# Nanobody variants against a beta-lactamase hydrolase-like protein

The target is the beta-lactamase hydrolase-like protein phosphatase-like domain-containing protein from Alphaproteobacteria.

Target sequence: MDIRQIVEGFAAAPQLAPAEMAEAAAMGFRTILCNRPDGEQPGQPDAAEMEAAARAAGMEFRYLPVFPGAFPGDLIAGMQDALAECDTPILAYCRSGTRSTMLWALAEADKRPVGEIVEAGNRGGYDLQSLVPFLTARS

Starting nanobody, numbered sequentially along the chain: EVQLVESGGGLVQPGRSLTLSCAASGSIFESSGMGWYRQAPGKQRELVAAIYNRAIIYADSVKGRFTISRDNAKNSIYLQMNSLRPEDTALYYCARLVEDGLFPDYWGQGTQVTVSS

A model of the two together, with the target as the first chain:
Amino acid sequence: MDIRQIVEGFAAAPQLAPAEMAEAAAMGFRTILCNRPDGEQPGQPDAAEMEAAARAAGMEFRYLPVFPGAFPGDLIAGMQDALAECDTPILAYCRSGTRSTMLWALAEADKRPVGEIVEAGNRGGYDLQSLVPFLTARS
Amino acid sequence: EVQLVESGGGLVQPGRSLTLSCAASGSIFESSGMGWYRQAPGKQRELVAAIYNRAIIYADSVKGRFTISRDNAKNSIYLQMNSLRPEDTALYYCARLVEDGLFPDYWGQGTQVTVSS
């Protein structure tokens, strides 16, 4: 697994496999957050398969798909709810981890300075510069 | 470079249908997500529908009335708009979606849809 620590309690990753859910639980993750819409790529595990594997490993699972270029306010609010309600540490994934990190950033923009958000993304290897105008507007 | 050209807009009465088309230039169409957005007067641009491979999403306000489809041979996407209402009046944009981003990287010029009696 290619796990990208963003902040305490939240990490991002590229696409995970059902077989990796036991390893994620052994690493101490309590929640798997799927940000990848079903059907993006042939051979992609469906969210239902990932959910079954995560729950079998004793973790909570949330499906909150982020379509490229689509970020309605309900999605950001849904992410804020997940961050507040789910047991931590949370491991979120999409294709590369970028959308998971960007949605985290948008959800945290009203709570953290923009510079801290961008630095957290950079620590995980995610460049959030393109998001700065939107983070600023929400802060 | 990608160019996106929308067509099919017009003035229609409530309850009628329109089909919007978007022709994309370039050989990378098949590897890209594509979407329809709209902007009503005085409002922010909003997602209407998007398609990436077999994944499709609709805004709640258009579910059951609008259908997005894709023809890779023609490098085109379509938006079938049924049961049109005055609140669907907007400038409709085609956009190419960045797989690892939250924002489109290319936009068309837009095509106007006006629904009024």
């Amino acid at each position: 697994m290619d796990i990208r620590q963003i902040v305490e309690g939240f990490a991002a990753a590229p696409q995970l496999a059902p077989a990796e859910m036991a390893e994620a639980a052994a690493m101490g993750f309590r929640t798997i957050l799927c940000n990848r819409p079903d059907g993006e790529q042939p051979g992609q595990p469906d969210a239902a398969e990932m959910e079954a594997a995560a729950r079998a490993a004793g973790m909570e699972f949330r499906y909150l798909p982020v379509f490229p270029g689509a970020f309605p306010g309900d999605l950001i609010a849904g992410m804020q709810d997940a961050l507040a309600e789910c047991d931590t540490p949370i491991l979120a994934y999409c294709r590369s981890g970028t959308r998971s990190t960007m949605l985290w950033a948008l959800a945290e923009a009203d709570k953290r300075p923009v510079g801290e958000i961008v630095e957290a993304g950079n620590r995980g290897g995610y460049d959030l510069q393109s998001l700065v105008p939107f983070l600023t507007a929400r802060s | 470079e990608v160019q996106l050209v929308e067509s099919g807009g017009g003035l229609v009465q409530p309850g009628r249908s329109l089909t919007l088309s978007c022709a994309a230039s370039g050989s990378i169409f098949e590897s890209s997500g594509m979407g329809w957005y709209r902007q009503a007067p005085g409002k922010q641009r909003e997602l209407v529908a998007a398609i990436y491979n077999r994944a499709i999403i609709y805004a709640d306000s258009v579910k059951g009335r609008f259908t997005i489809s894709r023809d890779n041979a023609k490098n085109s996407i379509y938006l079938q708009m049924n049961s049109l209402r005055p609140e669907d009046t907007a400038l409709y944009y085609c956009a190419r979606l960045v797989e690892d981003g939250l924002f489109p990287d290319y936009w068309g010029q837009g095509t106007q849809v006006t629904v009024s009696s």

Every structure and effect on binding described here is computed, not measured.

## CDR3 and CDR2

With the starting nanobody as the reference, what does p.Glu99Asp + p.Phe103Asp do in CDR3?

The variant is predicted to bind more weakly. In the reference, binder Glu99 forms a salt bridge with target Arg95, and binder Phe103 rests against target Phe134. Shortening the acid and replacing the ring with a charge could disturb both, but the variant cannot be placed reliably, so its contacts are unknown.

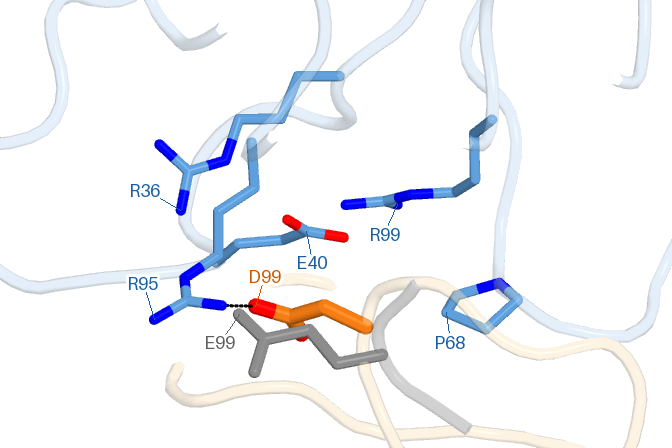
The change p.Glu99Asp near target Arg95 and Arg99, with the old side chain gray, the new one orange and target residues blue. Dashes in these pictures mark polar contacts in a single prediction; a bond that most other predictions lack is treated as absent in the text.

How does p.Arg54Lys + p.Asp100Ile, spanning CDR2 and CDR3, compare?

It ranks far worse, with no dependable binding position. Binder Arg54 bonds to target Gly39 through its backbone, as lysine could too. Binder Asp100 makes a salt bridge to target Arg95, hydrogen-bonds to Ser96 and touches Thr98. Isoleucine can supply neither polar interaction, making it the likelier cause.

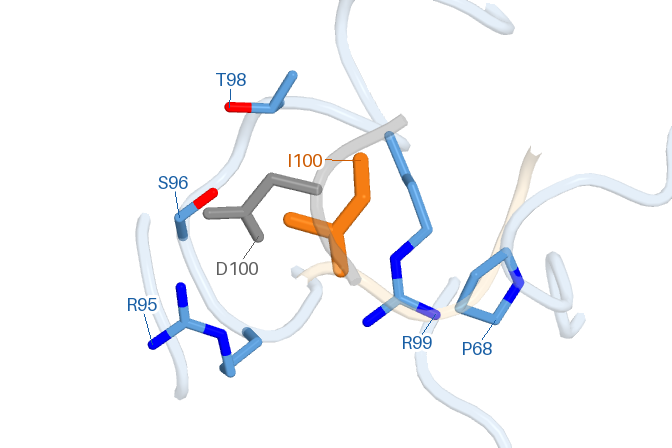
The change p.Asp100Ile, overlaid on the reference pose beside target Arg95, Ser96 and Thr98.

What follows from p.Ile57Tyr + p.Val98Glu, in the same two loops?

This pair is predicted to bind much more tightly and becomes the reference. Binder Tyr57 keeps isoleucine's contact with target Phe67 and also reaches Ala70, while binder residue 98 only grazes target Pro68 before and after. The ring's wider coverage of this nonpolar loop plausibly explains the gain, though neither change is tested alone.

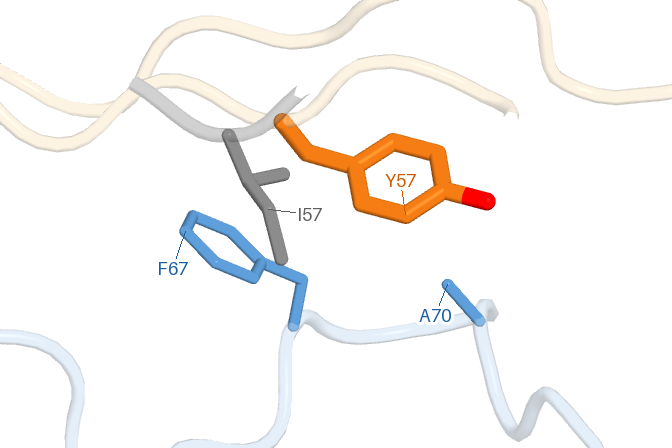
The change p.Ile57Tyr beside target Phe67 and Ala70.

Where does p.Asn53Arg + p.Glu99Asp + p.Asp100Thr rank?

Far worse, and the modelled complex is uncertain. Binder Asn53 had hydrogen-bonded to the backbone of target Gly39, and both CDR3 acids had paired with target Arg95. Shortening one acid and neutralizing the other may undo that pairing, though the bulky arginine could contribute.

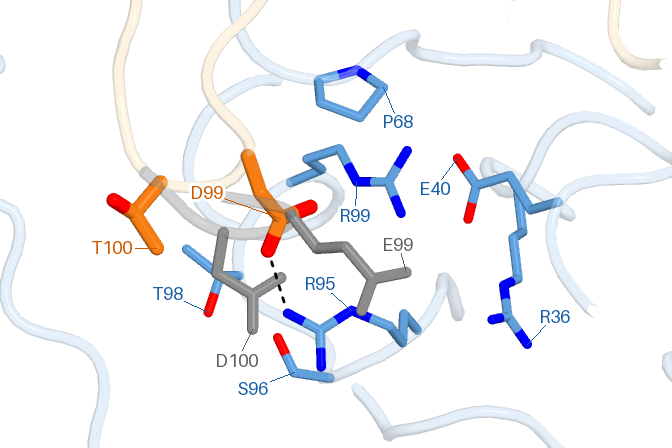
The changes p.Glu99Asp + p.Asp100Thr near target Arg95, Ser96 and Arg99.

Is p.Asn53Ser + p.Leu102His expected to help or hurt?

It is expected to hurt. Binder Leu102 lies among target Phe71, Ser130, Leu131 and Phe134; the more polar histidine retains only Phe71, suggesting a poor match for this greasy patch. Binder Ser53 trades asparagine's contacts for one with target Gln41, and binder Asp100 loses its salt bridge, so several losses coincide.

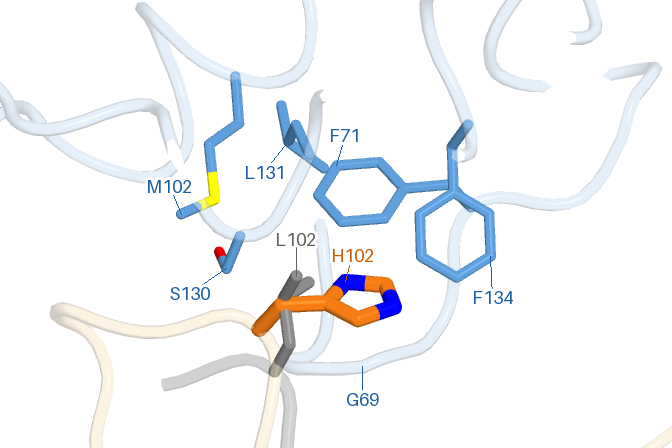
The change p.Leu102His among target Phe71, Ser130, Leu131 and Phe134.

## CDR1 and the surroundings of target Pro68

What is the effect of p.Glu30Asp + p.Glu98Thr, in CDR1 and CDR3?

The pair is predicted to be helpful and is carried forward. Binder residue 30 gives up a marginal contact with target Pro42, and binder residue 98 still only skims target Pro68. These contacts do not explain the gain, although a repulsion between binder Glu99 and target Glu40 also disappears.

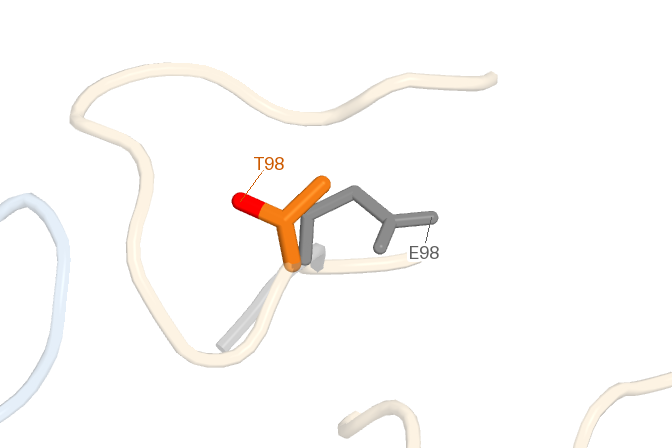
The change p.Glu98Thr, with no target residue near enough to draw.

How does p.Tyr52His + p.Glu99Val fare, in CDR2 and CDR3?

It is expected to reduce affinity. The smaller ring at binder position 52 keeps target Glu40 and Phe67 but no longer reaches Pro68. Binder Val99 still leans on target Arg95, without the salt bridge. This round cannot separate the two losses.

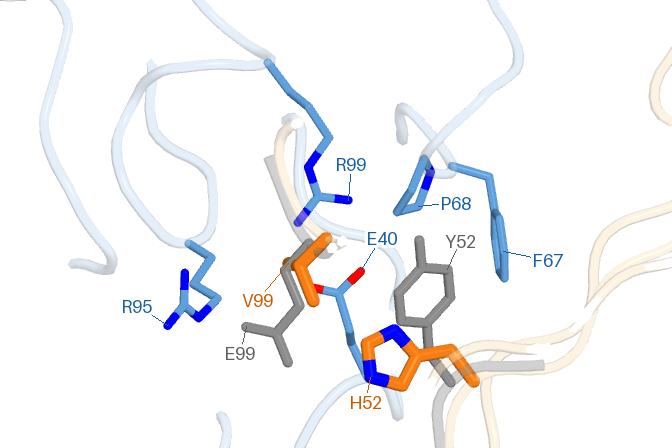
The changes p.Tyr52His + p.Glu99Val near target Glu40, Phe67, Pro68 and Arg95.

And p.Gly33Val + p.Thr98Glu + p.Glu99Pro, in CDR1 and CDR3?

This combination ranks better and becomes the reference. Binder Val33 fits against target Phe67 and Pro68, where glycine made no steady contact, while the restored Glu98 stays peripheral. Binder Pro99 touches target Arg95 without a salt bridge, so that bridge is dispensable here. Added nonpolar packing may outweigh both its loss and that of hydrogen bonds to target Gly39 and Arg99.

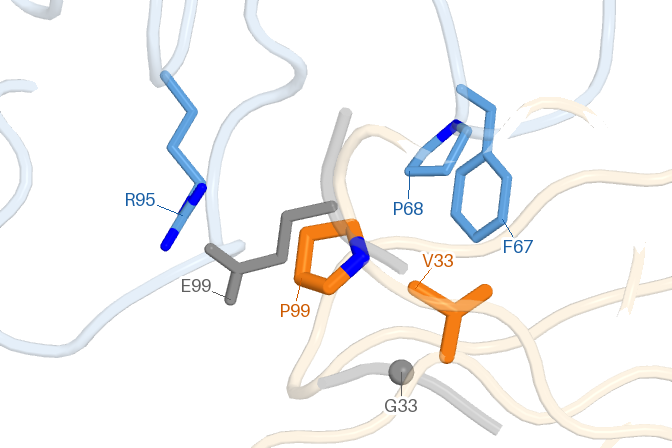
The changes p.Gly33Val + p.Glu99Pro with target Phe67, Pro68 and Arg95.

## CDR2 and the target's aromatic patches

What happens with p.Ala50Val + p.Asn53Ser, both in CDR2?

Much weaker binding is predicted. Although larger than alanine, binder Val50 loses contact with target Phe67, and binder Val33 comes away from target Phe67 and Pro68. Binder Ser53 swaps packing against target Glu40 for a hydrogen bond to Gly39, apparently too little to offset the disturbed nonpolar cluster.

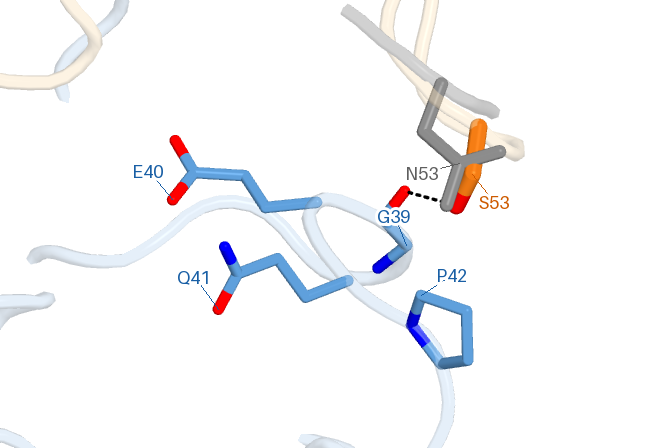
The change p.Asn53Ser beside the target loop from Gly39 to Pro42.

How do the larger side chains of p.Asn53Gln + p.Ala55Phe + p.Leu102Tyr perform?

They rank far worse. Binder Phe55 adds contacts along target Pro37 to Glu40, binder Tyr102 exchanges target Ser130 for Met102, and binder Gln53 hardly reaches the target. Meanwhile, the backbone bond from binder Arg54 to target Gly39 disappears, as does binder Pro99's packing. The added bulk may displace existing interactions.

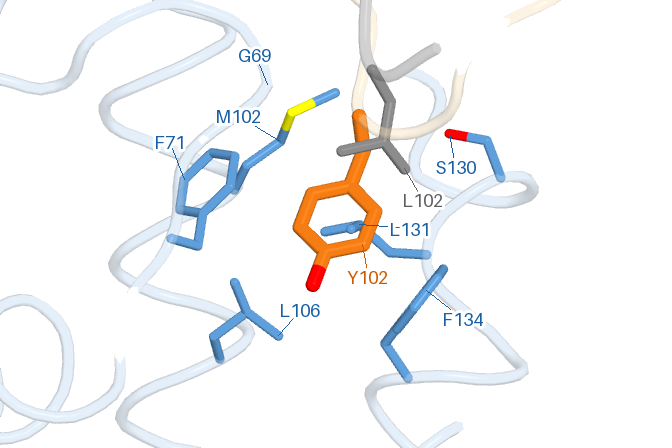
The change p.Leu102Tyr among target Phe71, Met102, Leu131 and Phe134.

What should be expected of p.Tyr52Trp + p.Gly101Gln + p.Phe103Met?

The set is predicted to be harmless, ranking about the same, and the reference stays. Binder Trp52 keeps target Glu40 and Phe67 and adds Pro68 and Arg95. Binder residue 101 remains marginal, while Met103 loses target Phe134. A gain from the broader ring might balance that loss.

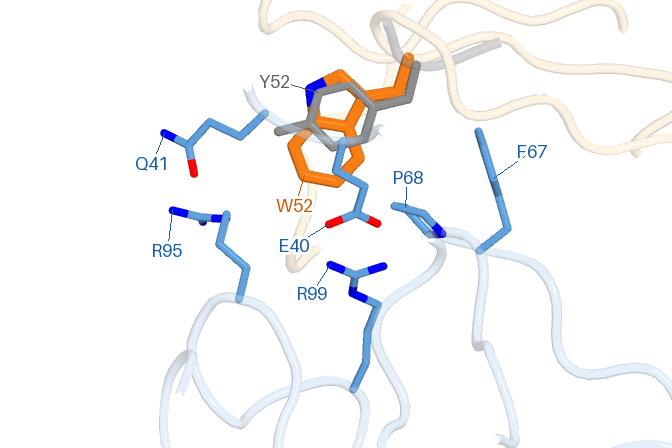
The change p.Tyr52Trp near target Glu40, Phe67, Pro68 and Arg95.

Where does p.Tyr52Asp + p.Leu97Ile + p.Phe103Leu land?

It is expected to reduce affinity sharply. Binder Asp52 gives up the ring's packing and brings a negative charge near target Glu40, a likely repulsion. In CDR3, Ile97 settles more closely against target Pro68 and Gly69, but binder Leu103 loses target Phe134.

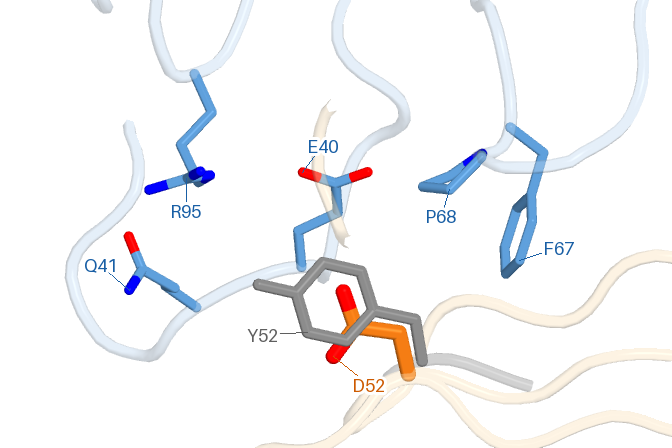
The change p.Tyr52Asp beside target Glu40 and Phe67.

What about the pairing p.Tyr52Asp + p.Gly101Phe?

It also ranks far worse, even with binder Phe103 retained. Binder Asp52 touches target Glu40 and Phe67 this time, but the like charges remain close, and binder Phe101 merely brushes target Gly69. Together, the two rounds suggest that an acid is ill suited to position 52.

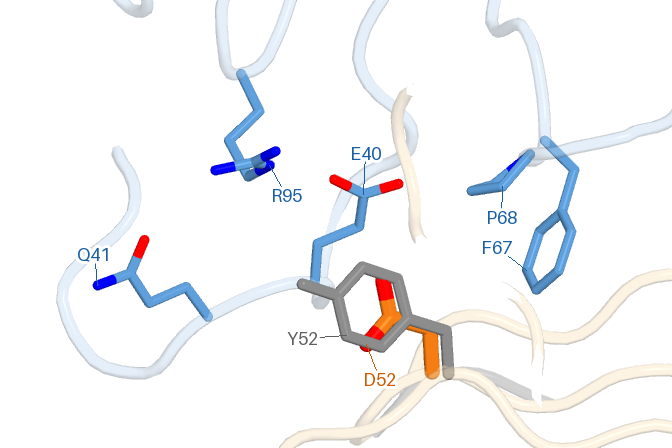
The change p.Tyr52Asp with target Glu40, Gln41, Phe67 and Pro68.

Does p.Ala55Ile + p.Phe103Ser alter the ranking?

Yes, it is predicted to be harmful. Binder Ser103 scarcely reaches target Phe134. Binder Ile55 adds contacts with target Pro37, Gly39 and Glu40, yet the binder loses Arg54's backbone bond and Pro99's packing, just as it did with Phe55. That repetition suggests limited room at position 55.

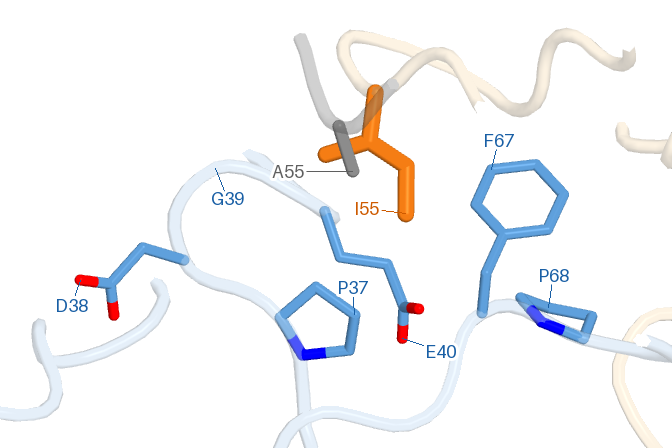
The change p.Ala55Ile near target Pro37, Gly39, Glu40 and Phe67.

## Around target Glu40 and Arg95

What comes of p.Val33Phe + p.Asn53Asp?

The variant is predicted to bind far more weakly. Binder Phe33 keeps valine's partners and adds target Glu40, but binder Ala50 and Ala55 both lose target Phe67, perhaps through crowding. Binder Asp53 only grazes target Glu40, where asparagine had packed, and its charge may be unwelcome there.

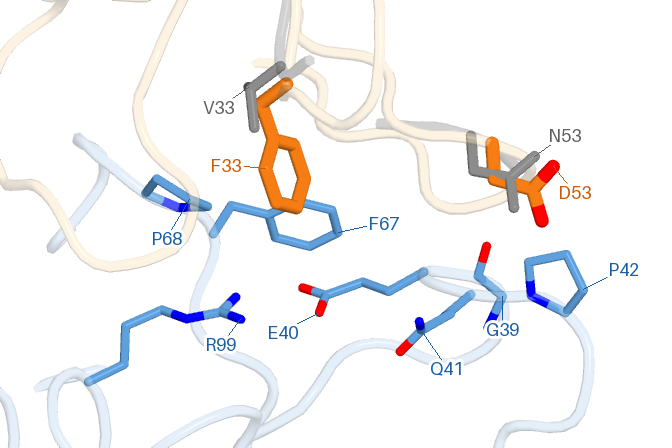
The changes p.Val33Phe + p.Asn53Asp near target Glu40, Phe67 and Pro68.

How does p.Tyr52Arg + p.Leu102Tyr + p.Phe103Leu compare with the reference?

It is expected to hurt greatly. Binder Arg52 gains a salt bridge to target Glu40, but loses Phe67 and approaches the target's positive Arg95 and Arg99. With both charges nearby, this site seems to suit a large neutral ring. Binder Tyr102 also loses target Ser130 and Leu131, and binder Leu103 makes no lasting contact.

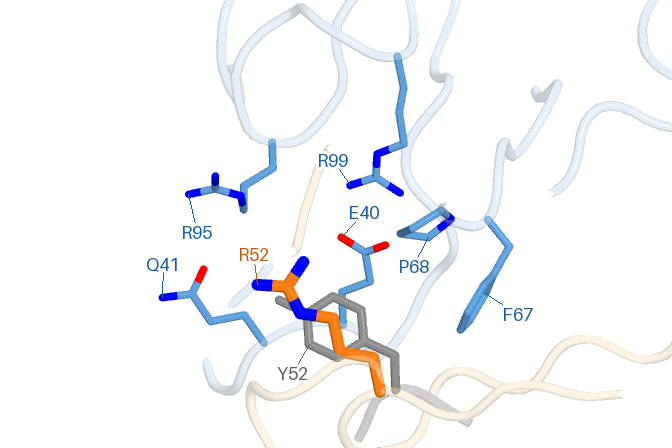
The change p.Tyr52Arg among target Glu40, Phe67, Arg95 and Arg99.

What results from p.Arg54Tyr + p.Asp100Ala?

It ranks far worse and yields no trustworthy arrangement of the complex. Tyrosine could in principle keep binder Arg54's backbone bond, whereas alanine cannot reproduce aspartate's bonds to target Arg95 and Ser96. Every replacement of binder Asp100 has this outcome, though always alongside other changes.

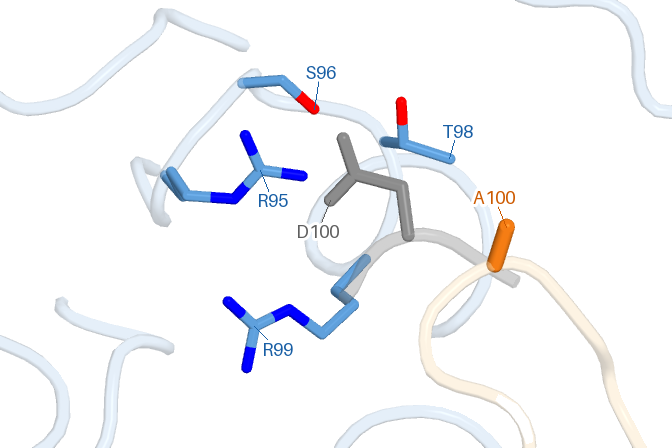
The change p.Asp100Ala beside target Arg95, Ser96 and Thr98.

## The whole interface

The best-ranked design carries p.Glu30Asp + p.Gly33Val + p.Ile57Tyr + p.Val98Glu + p.Glu99Pro. It is predicted to bind far more tightly than the start, with a confidently modelled interface.

Its sequence: EVQLVESGGGLVQPGRSLTLSCAASGSIFDSSVMGWYRQAPGKQRELVAAIYNRAIYYADSVKGRFTISRDNAKNSIYLQMNSLRPEDTALYYCARLEPDGLFPDYWGQGTQVTVSS

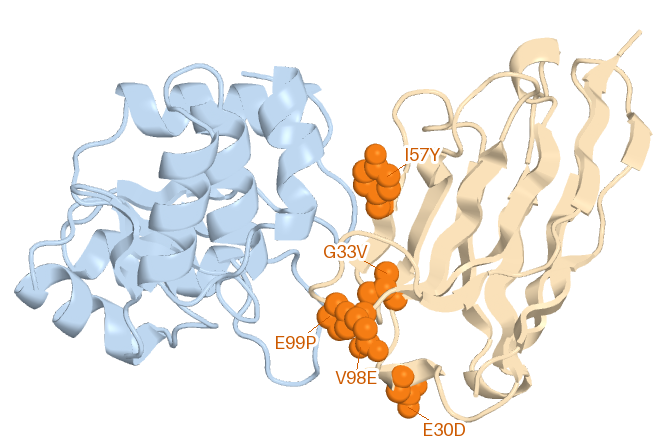
The final complex, with the target pale blue, the binder pale orange and side chains that differ from the start as orange spheres.

Because the changes come in groups, preferences at single positions are inferences. The predictions favor a binder that surrounds target Phe67 with large neutral rings at positions 52 and 57, valine at 33, and alanines at 50 and 55. They favor aspartate at binder position 100 for target Arg95 and Ser96, and an intact backbone bond from binder residue 54 to target Gly39. The target's hydrophobic patch of Phe71, Leu131 and Phe134 is best served by binder Leu102, supported by Phe103. Binder position 99 need not be acidic, since proline fits in the best design.

The predictions disfavor a charge of either sign at binder position 52, extra bulk at 50 or 55, a large ring at 33, polar rings at 102, small polar residues at 103, and the replacements tried for Asn53 and Asp100. Added contacts tend not to pay when they displace the packing around target Phe67 or the backbone bond to target Gly39.